# Mutating a nanobody against a Paenibacillus DUF5071 protein

The target was a DUF5071 domain-containing protein from Paenibacillus.

Target sequence: MIEDERLEQIIRSKNYIEHVPELLEGIRDLNWPNASRIVDFLKPRAREVYPFVKNVLSTNDESWIYWVLSELVSSWPNEIVKFLEEDLIVLAENLDIFVETDLLSIEILLNNNLISHQYTRELLENKEAYIKGEIGNFQPELIDEFIELENIRIEILLTDVSQIVDYVKENSKKLHIKDKYEALHRFLKSVQDILMKLDK

Starting nanobody, numbered sequentially along the chain: EVQLQASGGGLVQAGGSLRLSCAASRSFNSFAPMGWYRQAPGKQRELVASIKLLDYTNYPDSVKGRFAISRDNAENTVYLQMNSLKPEDTAVYYCNTITFGGREFWGQGTQVTVSS

Co-folded model of the target and the binder:
């Protein structure tokens, strides 16, 4: 994250471009101090900023990618987004069930006429089939355990919130699997919604 | 563009073990399918291990119980642990991923030679 004084120094600098990588580091989490100010500074400077955005899009930090796509790239002119086409296609062809950076990349590509409806449909149908297969691997008994875990979590929240830390520690492995199960269903819904929009 | 780097091959005696690594140049989250294949001289390339979203693995009977695939998402790396190696395991080993757009990315092969 970036301190107030450092940010003021950069945004007043005639050579701010050499500090764009540092500014982008400051928006890994939009809850960080000054993150929104950094976004406001970078957003209108697409032509100067996009080469450094390419580096962010190639990382394994899905949250950072998400903020950069949603707060910067989504607002940029088509002529600038074209320079990111290959990076967006790679993200779109990947799978991100928790953050959905792949689906956000698809929306940006569609909005900029950089991907065909036919190829988008093929891509999403492949994801849909894969996700349905993965959901089908969950045994009914395990799904019943997820329901029980959720009921216990709700009871703790309604009666004694102080027990939540021990609950998470004691059930950590199964809760991770439950999170993936729930993410699969949310992701499937997101894919189906986009497919429905393409049919209209 | 995605680049895969396979390593860890070498010469080993029958009954020995090797661990292969496949590092990706670009982030694939834990949900991308990954695979290991091998190709012996004069034979077709064959799947020897695959790993999917929930770390479900698949192996052909020829290596089941001897080979184990795993991944480390923090390092963008997939591993193949090969135990109880046999001369018939001698091959060039390749790692791959296939994107949801149908594009295939293959690593450079790594030679595994098992002497009797």
């Amino acid at each position: 994250m970036i301190e107030d004084e450092r940010l003021e120094q950069i945004i007043r600098s005639k050579n701010y471009i050499e500090h764009v990588p540092e500014l982008l580091e400051g928006i890994r989490d939009l809850n960080w101090p000054n993150a929104s100010r950094i976004v406001d500074f970078l957003k209108p400077r697409a032509r100067e900023v996009y080469p450094f955005v390419k580096n962010v899009l190639s990382t394994n930090d899905e949250s950072w990618i998400y903020w950069v796509l949603s707060e910067l790239v989504s607002s940029w002119p088509n002529e600038i987004v074209k320079f990111l086409e290959e990076d967006l296609i790679v993200l779109a062809e990947n799978l991100d069930i928790f953050v959905e950076t792949d689906l956000l990349s698809i929306e940006i590509l569609l909005n900029n006429n950089l991907i065909s409806h036919q190829y988008t449909r093929e891509l999403l149908e492949n994801k849909e089939a894969y996700i349905k297969g993965e959901i089908g691997n969950f045994q009914p008994e395990l799904i019943d355990e997820f329901i029980e875990l959720e009921n216990i979590r709700i009871e703790i929240l309604l009666t004694d919130v102080s027990q939540i830390v021990d609950y998470v520690k004691e059930n950590s492995k199964k809760l991770h699997i439950k999170d993936k199960y729930e993410a699969l269903h949310r992701f499937l819904k997101s894919v189906q919604d986009i497919l429905m929009k393409l049919d209209k | 563009e995605v680049q895969l780097q396979a390593s860890g091959g070498g010469l080993v005696q029958a009954g020995g073990s090797l661990r292969l690594s496949c590092a990706a140049s670009r982030s694939f989250n834990s949900f991308a399918p990954m695979g290991w294949y091998r190709q012996a001289p004069g034979k077709q390339r064959e799947l020897v291990a695959s790993i999917k979203l929930l770390d479900y693995t698949n192996y052909p009977d020829s290596v089941k119980g001897r080979f184990a695939i795993s991944r480390d998402n923090a390092e963008n790396t997939v591993y193949l642990q090969m135990n109880s190696l046999k001369p018939e395991d001698t091959a060039v080993y390749y790692c791959n991923t296939i994107t949801f757009g149908g594009r295939e990315f293959w690593g450079q092969g790594t030679q595994v030679t098992v002497s009797s």

All structures and binding effects described here were computed, and none was measured in the laboratory.

## 1. Candidate F28H/K52R/F100Y

Nanobody Phe28 (CDR1) lay against target Asn94, and Lys52 (CDR2) against target Tyr130. Phe100 (CDR3) nestled among target Glu93, Leu95, Asn126, Lys127 and Tyr130, its backbone hydrogen-bonding to Glu93 and Asn126. The predicted effect was strongly negative. No reliable binding arrangement emerged, and no single mutation could be blamed.

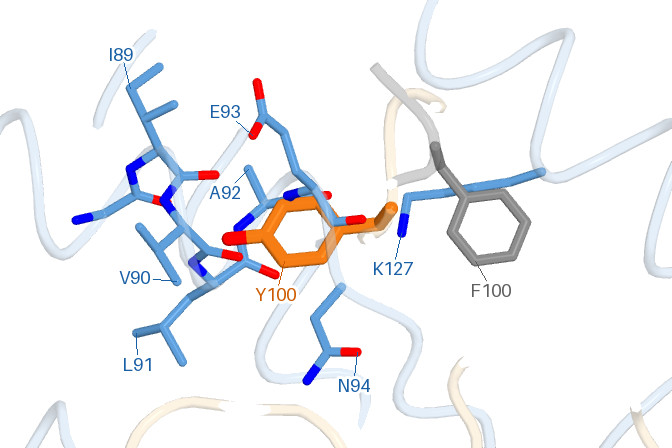
F100Y overlaid on the earlier pose near target Glu93, Asn94 and Lys127, with the old side chain gray, the new one orange and the target blue. The close-ups each come from a single predicted structure, whose polar contacts are dashed; the discussion ignores those that don't recur across predictions.

## 2. Candidate N29L

In CDR1, Asn29 formed a hydrogen bond with the backbone of target Leu95. Leucine was predicted to be neutral. Its backbone bonded to target Asn94 instead, while nanobody Leu54 gained contact with target Glu134, possibly offsetting the lost bond.

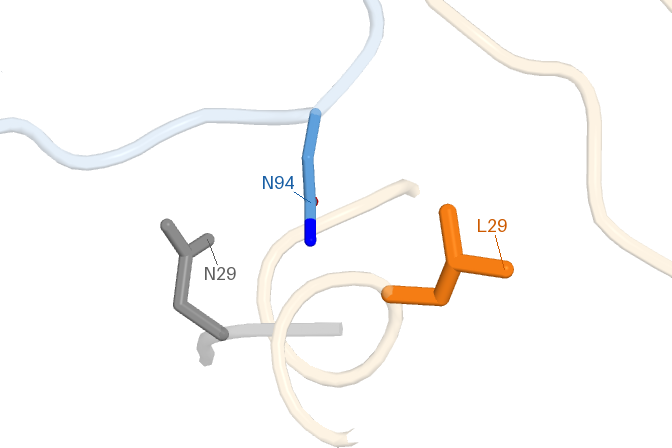
N29L near target Asn94, with the old binder overlaid on the new pose.

## 3. Candidate S27D

Ser27 in CDR1 touched target Asn60 and made a backbone hydrogen bond to target Asn94. By the model, aspartate left the likelihood of binding about the same. It kept the Asn60 contact, but both it and nanobody Phe28 lost hold of Asn94, suggesting that those interactions contributed little.

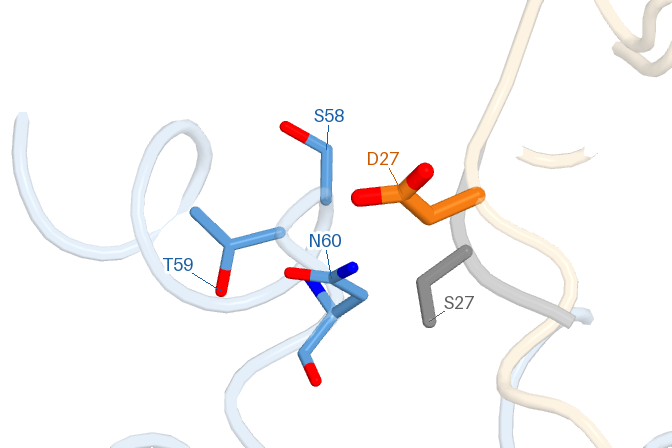
S27D beside target Ser58, Thr59 and Asn60.

## 4. Candidate F28T

Threonine replaced the CDR1 ring that rested on target Asn94. This candidate matched the parent sequence in silico. Thr28 found no lasting contact, and nanobody Ser30 took over at Asn94, perhaps compensating. Nanobody Phe31 and Leu53 also shed some hydrophobic contacts without evident cost.

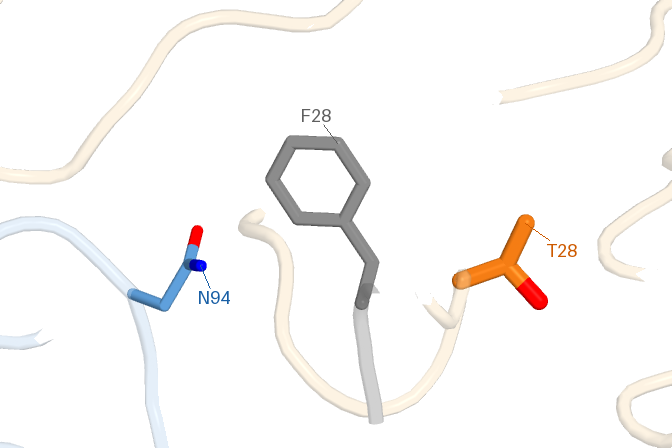
F28T beside target Asn94.

## 5. Candidate R103Y

Arg103 in CDR3 formed a salt bridge with target Glu93. With tyrosine there, the nanobody was far less likely to bind, by the model. It could not be placed on the target with confidence. Tyrosine lacks a positive charge, so the likeliest explanation was that the salt bridge helped anchor the loop.

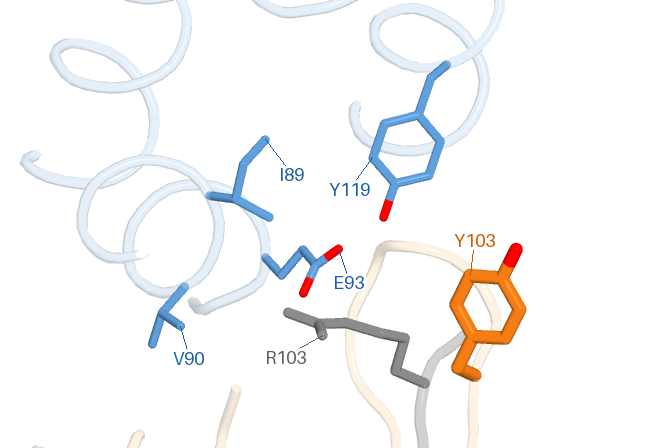
R103Y near target Val90, Glu93 and Tyr119.

## 6. Candidate F28N

Asparagine was the next substitute for Phe28 and its contact with target Asn94. The predicted effect was negligible. Asn28 only grazed target Asn60, Val90 and Asn94. Nanobody Arg26 lost its salt bridge to target Asp87, and nanobody Glu1 approached the like-charged target Glu86. Position 28 apparently did not need an aromatic ring.

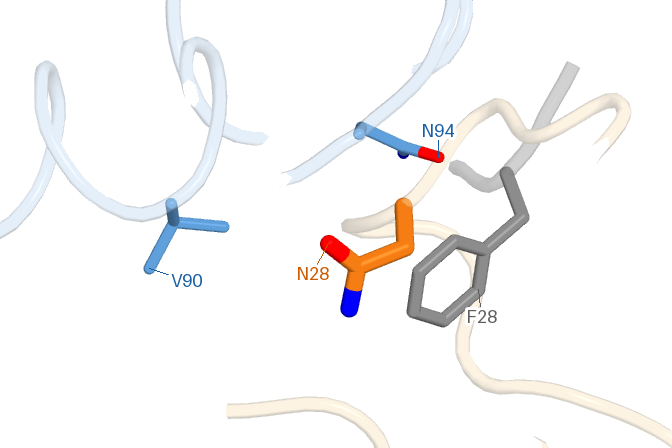
F28N beside target Val90 and Asn94.

## 7. Candidate L54T

Leu54 in CDR2 leaned against target Phe138 and Lys180. Threonine was predicted to be beneficial. It stayed against Phe138 and added hydrogen bonds to target Glu134 and Asn137, while nanobody Lys52 and Leu53 also engaged Glu134. The Arg26 salt bridge to target Asp87 disappeared.

Threonine offers both a methyl group and a hydroxyl, which probably suited a helix face that mixes aromatic and polar side chains. L54T entered the parent sequence.

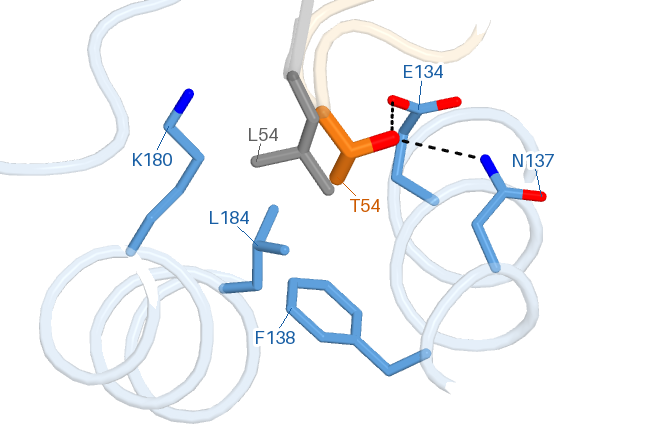
L54T among target Glu134, Asn137, Phe138 and Lys180.

## 8. Candidate L53W

Leu53 in CDR2 sat among target Ile97, Tyr130, Glu134, Lys180 and Leu184, with backbone hydrogen bonds to Tyr130, Glu134 and Lys180. The tryptophan candidate underperformed in silico. Its ring reached target Phe98, but it lost the close fit against Tyr130 and Glu134 and the bond to Lys180. The bulky indole probably fitted this hollow less well than leucine.

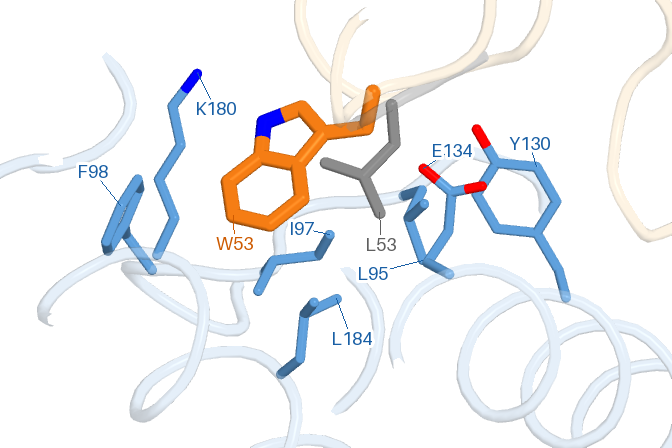
L53W surrounded by target Ile97, Phe98, Tyr130, Glu134, Lys180 and Leu184.

## 9. Candidate G102L

Gly102 in CDR3 had no persistent contact with the target. Adding a leucine side chain was predicted to be neutral. It merely brushed target Asn126, probably burying too little surface to matter. Elsewhere, nanobody Arg26 regained its bridge to target Asp87, while nanobody Glu1 neared target Glu86.

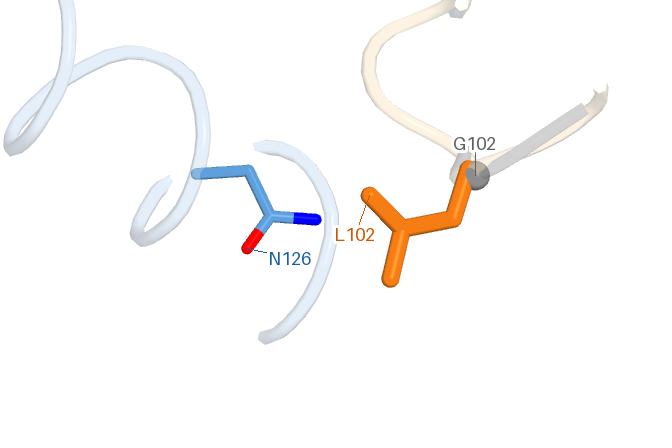
G102L near target Asn126.

## 10. Candidate Y56Q

Tyr56 in CDR2 rested against target Asn137. The glutamine candidate was expected to bind about as well as the parent sequence. Its amide hydrogen-bonded to Asn137, apparently an even trade for the ring contact, while nanobody Ser27 lost a backbone bond to target Asn60.

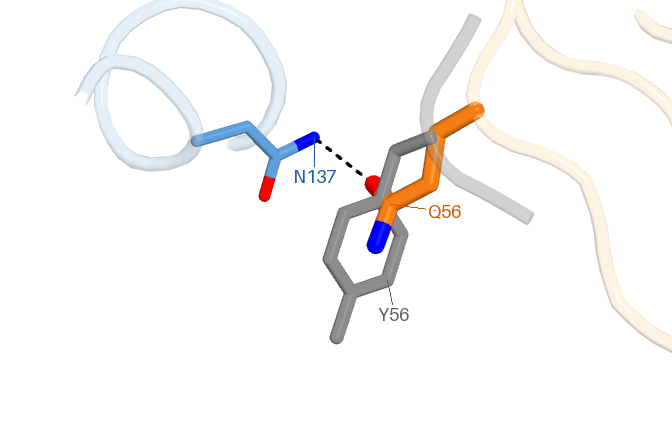
Y56Q beside target Asn137.

## 11. Candidate F31L/T99I/R103Y

Phe31 in CDR1 covered target Leu95, Ile97 and Phe98, and its backbone bonded to target Tyr130. In CDR3, Thr99 touched target Glu93 and Arg103 paired with its charge. Together, the mutations were predicted to be severely deleterious, and no dependable complex emerged. R103Y had done the same alone, so little could be learned about the other two.

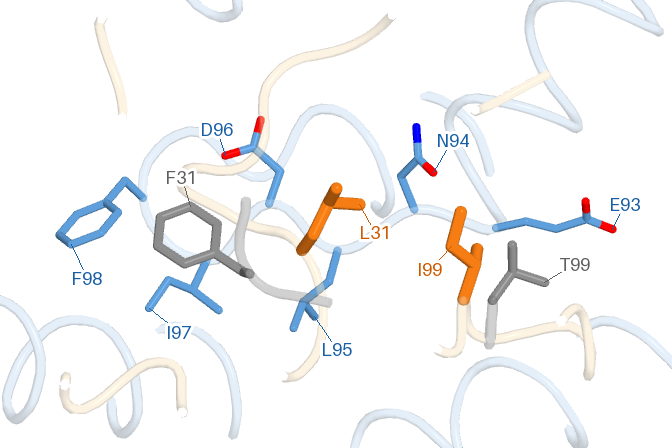
F31L and T99I near the target stretch from Glu93 to Phe98.

## 12. Candidate F100L

The CDR3 ring of Phe100 lay among target Glu93, Leu95, Asn126, Lys127 and Tyr130. Leucine was expected to make a weaker binder. The backbone hydrogen bonds survived, but the side chain no longer pressed against Glu93 or Asn126, and nanobody Phe31 and Lys52 lost interactions with Tyr130. The smaller side chain probably underfilled the site.

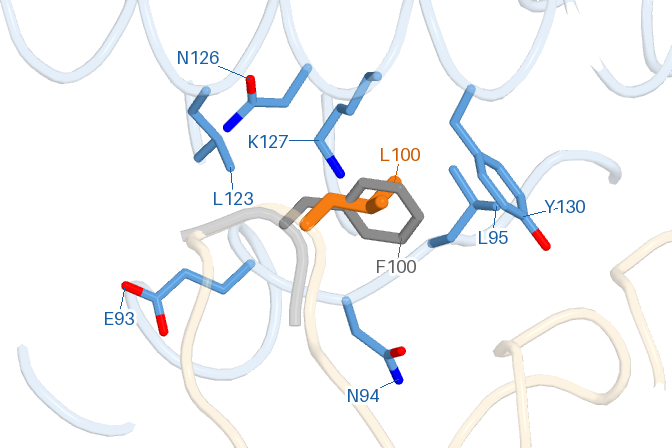
F100L among target Glu93, Leu95, Asn126, Lys127 and Tyr130.

## 13. Candidate A32M

Ala32 in CDR1 made only glancing contact with target Tyr130. Methionine had a positive predicted effect. It reached target Asn94 and Leu95, and nanobody Ser27 regained its backbone bond to Asn94, although nanobody Phe100 lay less closely against target Glu93. The long, flexible side chain plausibly filled space that alanine had left empty. A32M joined L54T in the parent sequence.

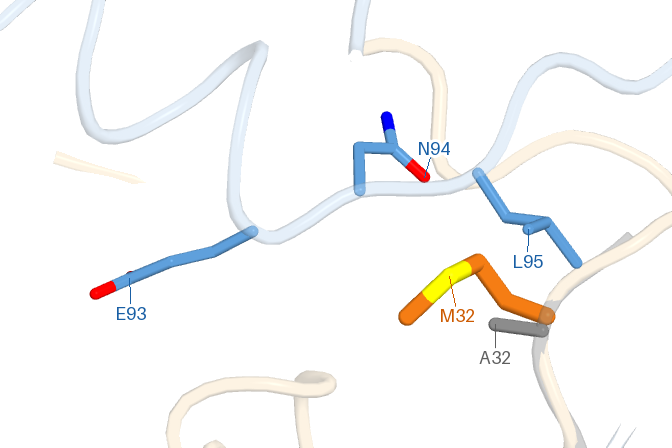
A32M beside target Glu93, Asn94 and Leu95.

## 14. Candidate F28I/T54L/Y56G

Nanobody Phe28 now only skimmed target Asn94. Thr54 bonded to target Glu134 and Asn137 and touched Phe138, while Tyr56 lay against Asn137. This combination was less likely to bind, by the model.

Ile28 and Gly56 made no stable contacts, and Leu54 met only target Lys180. A new salt bridge from nanobody Lys52 to target Glu134 did not compensate. Losing the threonine's hydrogen bonds was a plausible cause, given candidate 7, though the other mutations may have contributed.

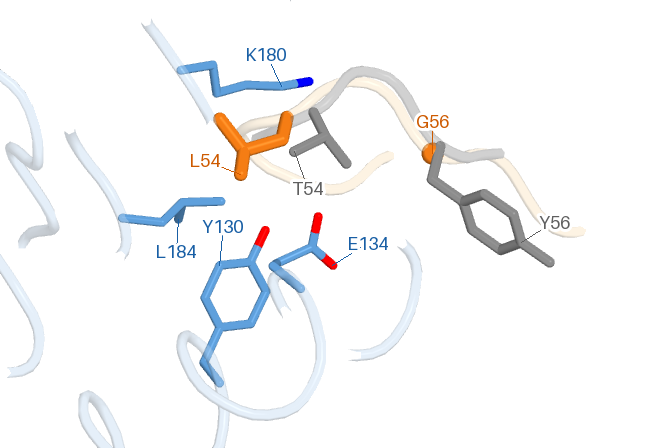
T54L and Y56G near target Tyr130, Glu134, Lys180 and Leu184, with the old binder overlaid on the new pose.

## 15. Candidate R26A/F31M/T99Y

In CDR1, Arg26 touched target Val90 and Phe31 spanned the target loop from Leu95 to Phe98. Thr99 in CDR3 adjoined target Glu93. A much weaker binder was expected from these mutations. The nanobody shifted, and none of the new residues held a contact. Removing the ring from a hydrophobic patch or crowding Glu93 could have been responsible, but neither was tested alone.

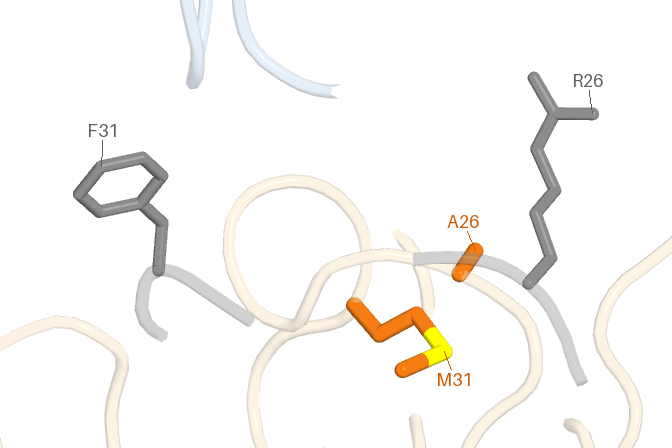
F31M and R26A with the old binder overlaid on the new pose, and no target residue close enough to be drawn.

## 16. Candidate S27D/K52G/Y56S

Nanobody Ser27 contacted target Asn60 and Asn94, Lys52 lay across target Tyr130 and Glu134, and Tyr56 met target Asn137. The candidate outperformed the parent sequence in silico, and all three mutations were kept.

Asp27 and Gly52 made only faint contacts, whereas Ser56 hydrogen-bonded to both Glu134 and Asn137. Smaller side chains may have let CDR2 settle against the helix. S27D had been neutral in an earlier background, hinting at the CDR2 pair, but individual credit could not be assigned.

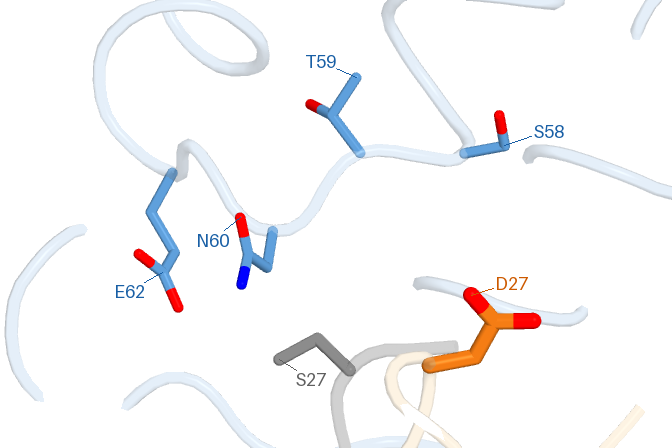
S27D near target Ser58, Thr59, Asn60 and Glu62.

## What the predictions favored

The best design carried S27D/A32M/K52G/L54T/Y56S. It had a confidently modelled interface and was expected to be a much stronger binder than the starting nanobody.

Final sequence: EVQLQASGGGLVQAGGSLRLSCAASRDFNSFMPMGWYRQAPGKQRELVASIGLTDSTNYPDSVKGRFAISRDNAENTVYLQMNSLKPEDTAVYYCNTITFGGREFWGQGTQVTVSS

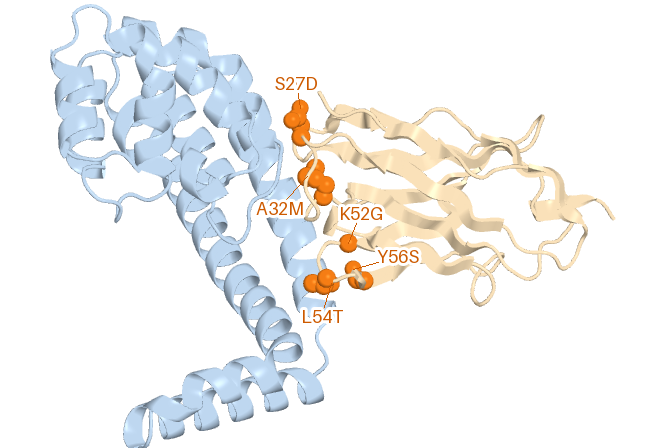
The final complex, with the target pale blue, the nanobody pale orange and the mutated side chains as orange spheres.

In CDR3, the predictions favored a positive charge at position 103 opposite target Glu93, and a phenylalanine at position 100 between target Leu95 and the helix bearing Asn126 and Tyr130. In CDR1, they favored the longer methionine at position 32 against target Asn94. Nanobody Phe31 stayed on the target's hydrophobic Leu95, Ile97 and Phe98, though its importance was never isolated.

In CDR2, they favored leucine at position 53 against target Tyr130 and Leu184, and a small hydroxyl-bearing residue at position 54 facing target Glu134. Ser56 and Gly52 were supported only in combination. Single mutations at nanobody positions 27, 28, 29 and 102 made little predicted difference.

The changes to avoid, by the model, were removing the charge of Arg103, shrinking Phe100, enlarging Leu53 to tryptophan and returning Thr54 to a purely hydrophobic leucine.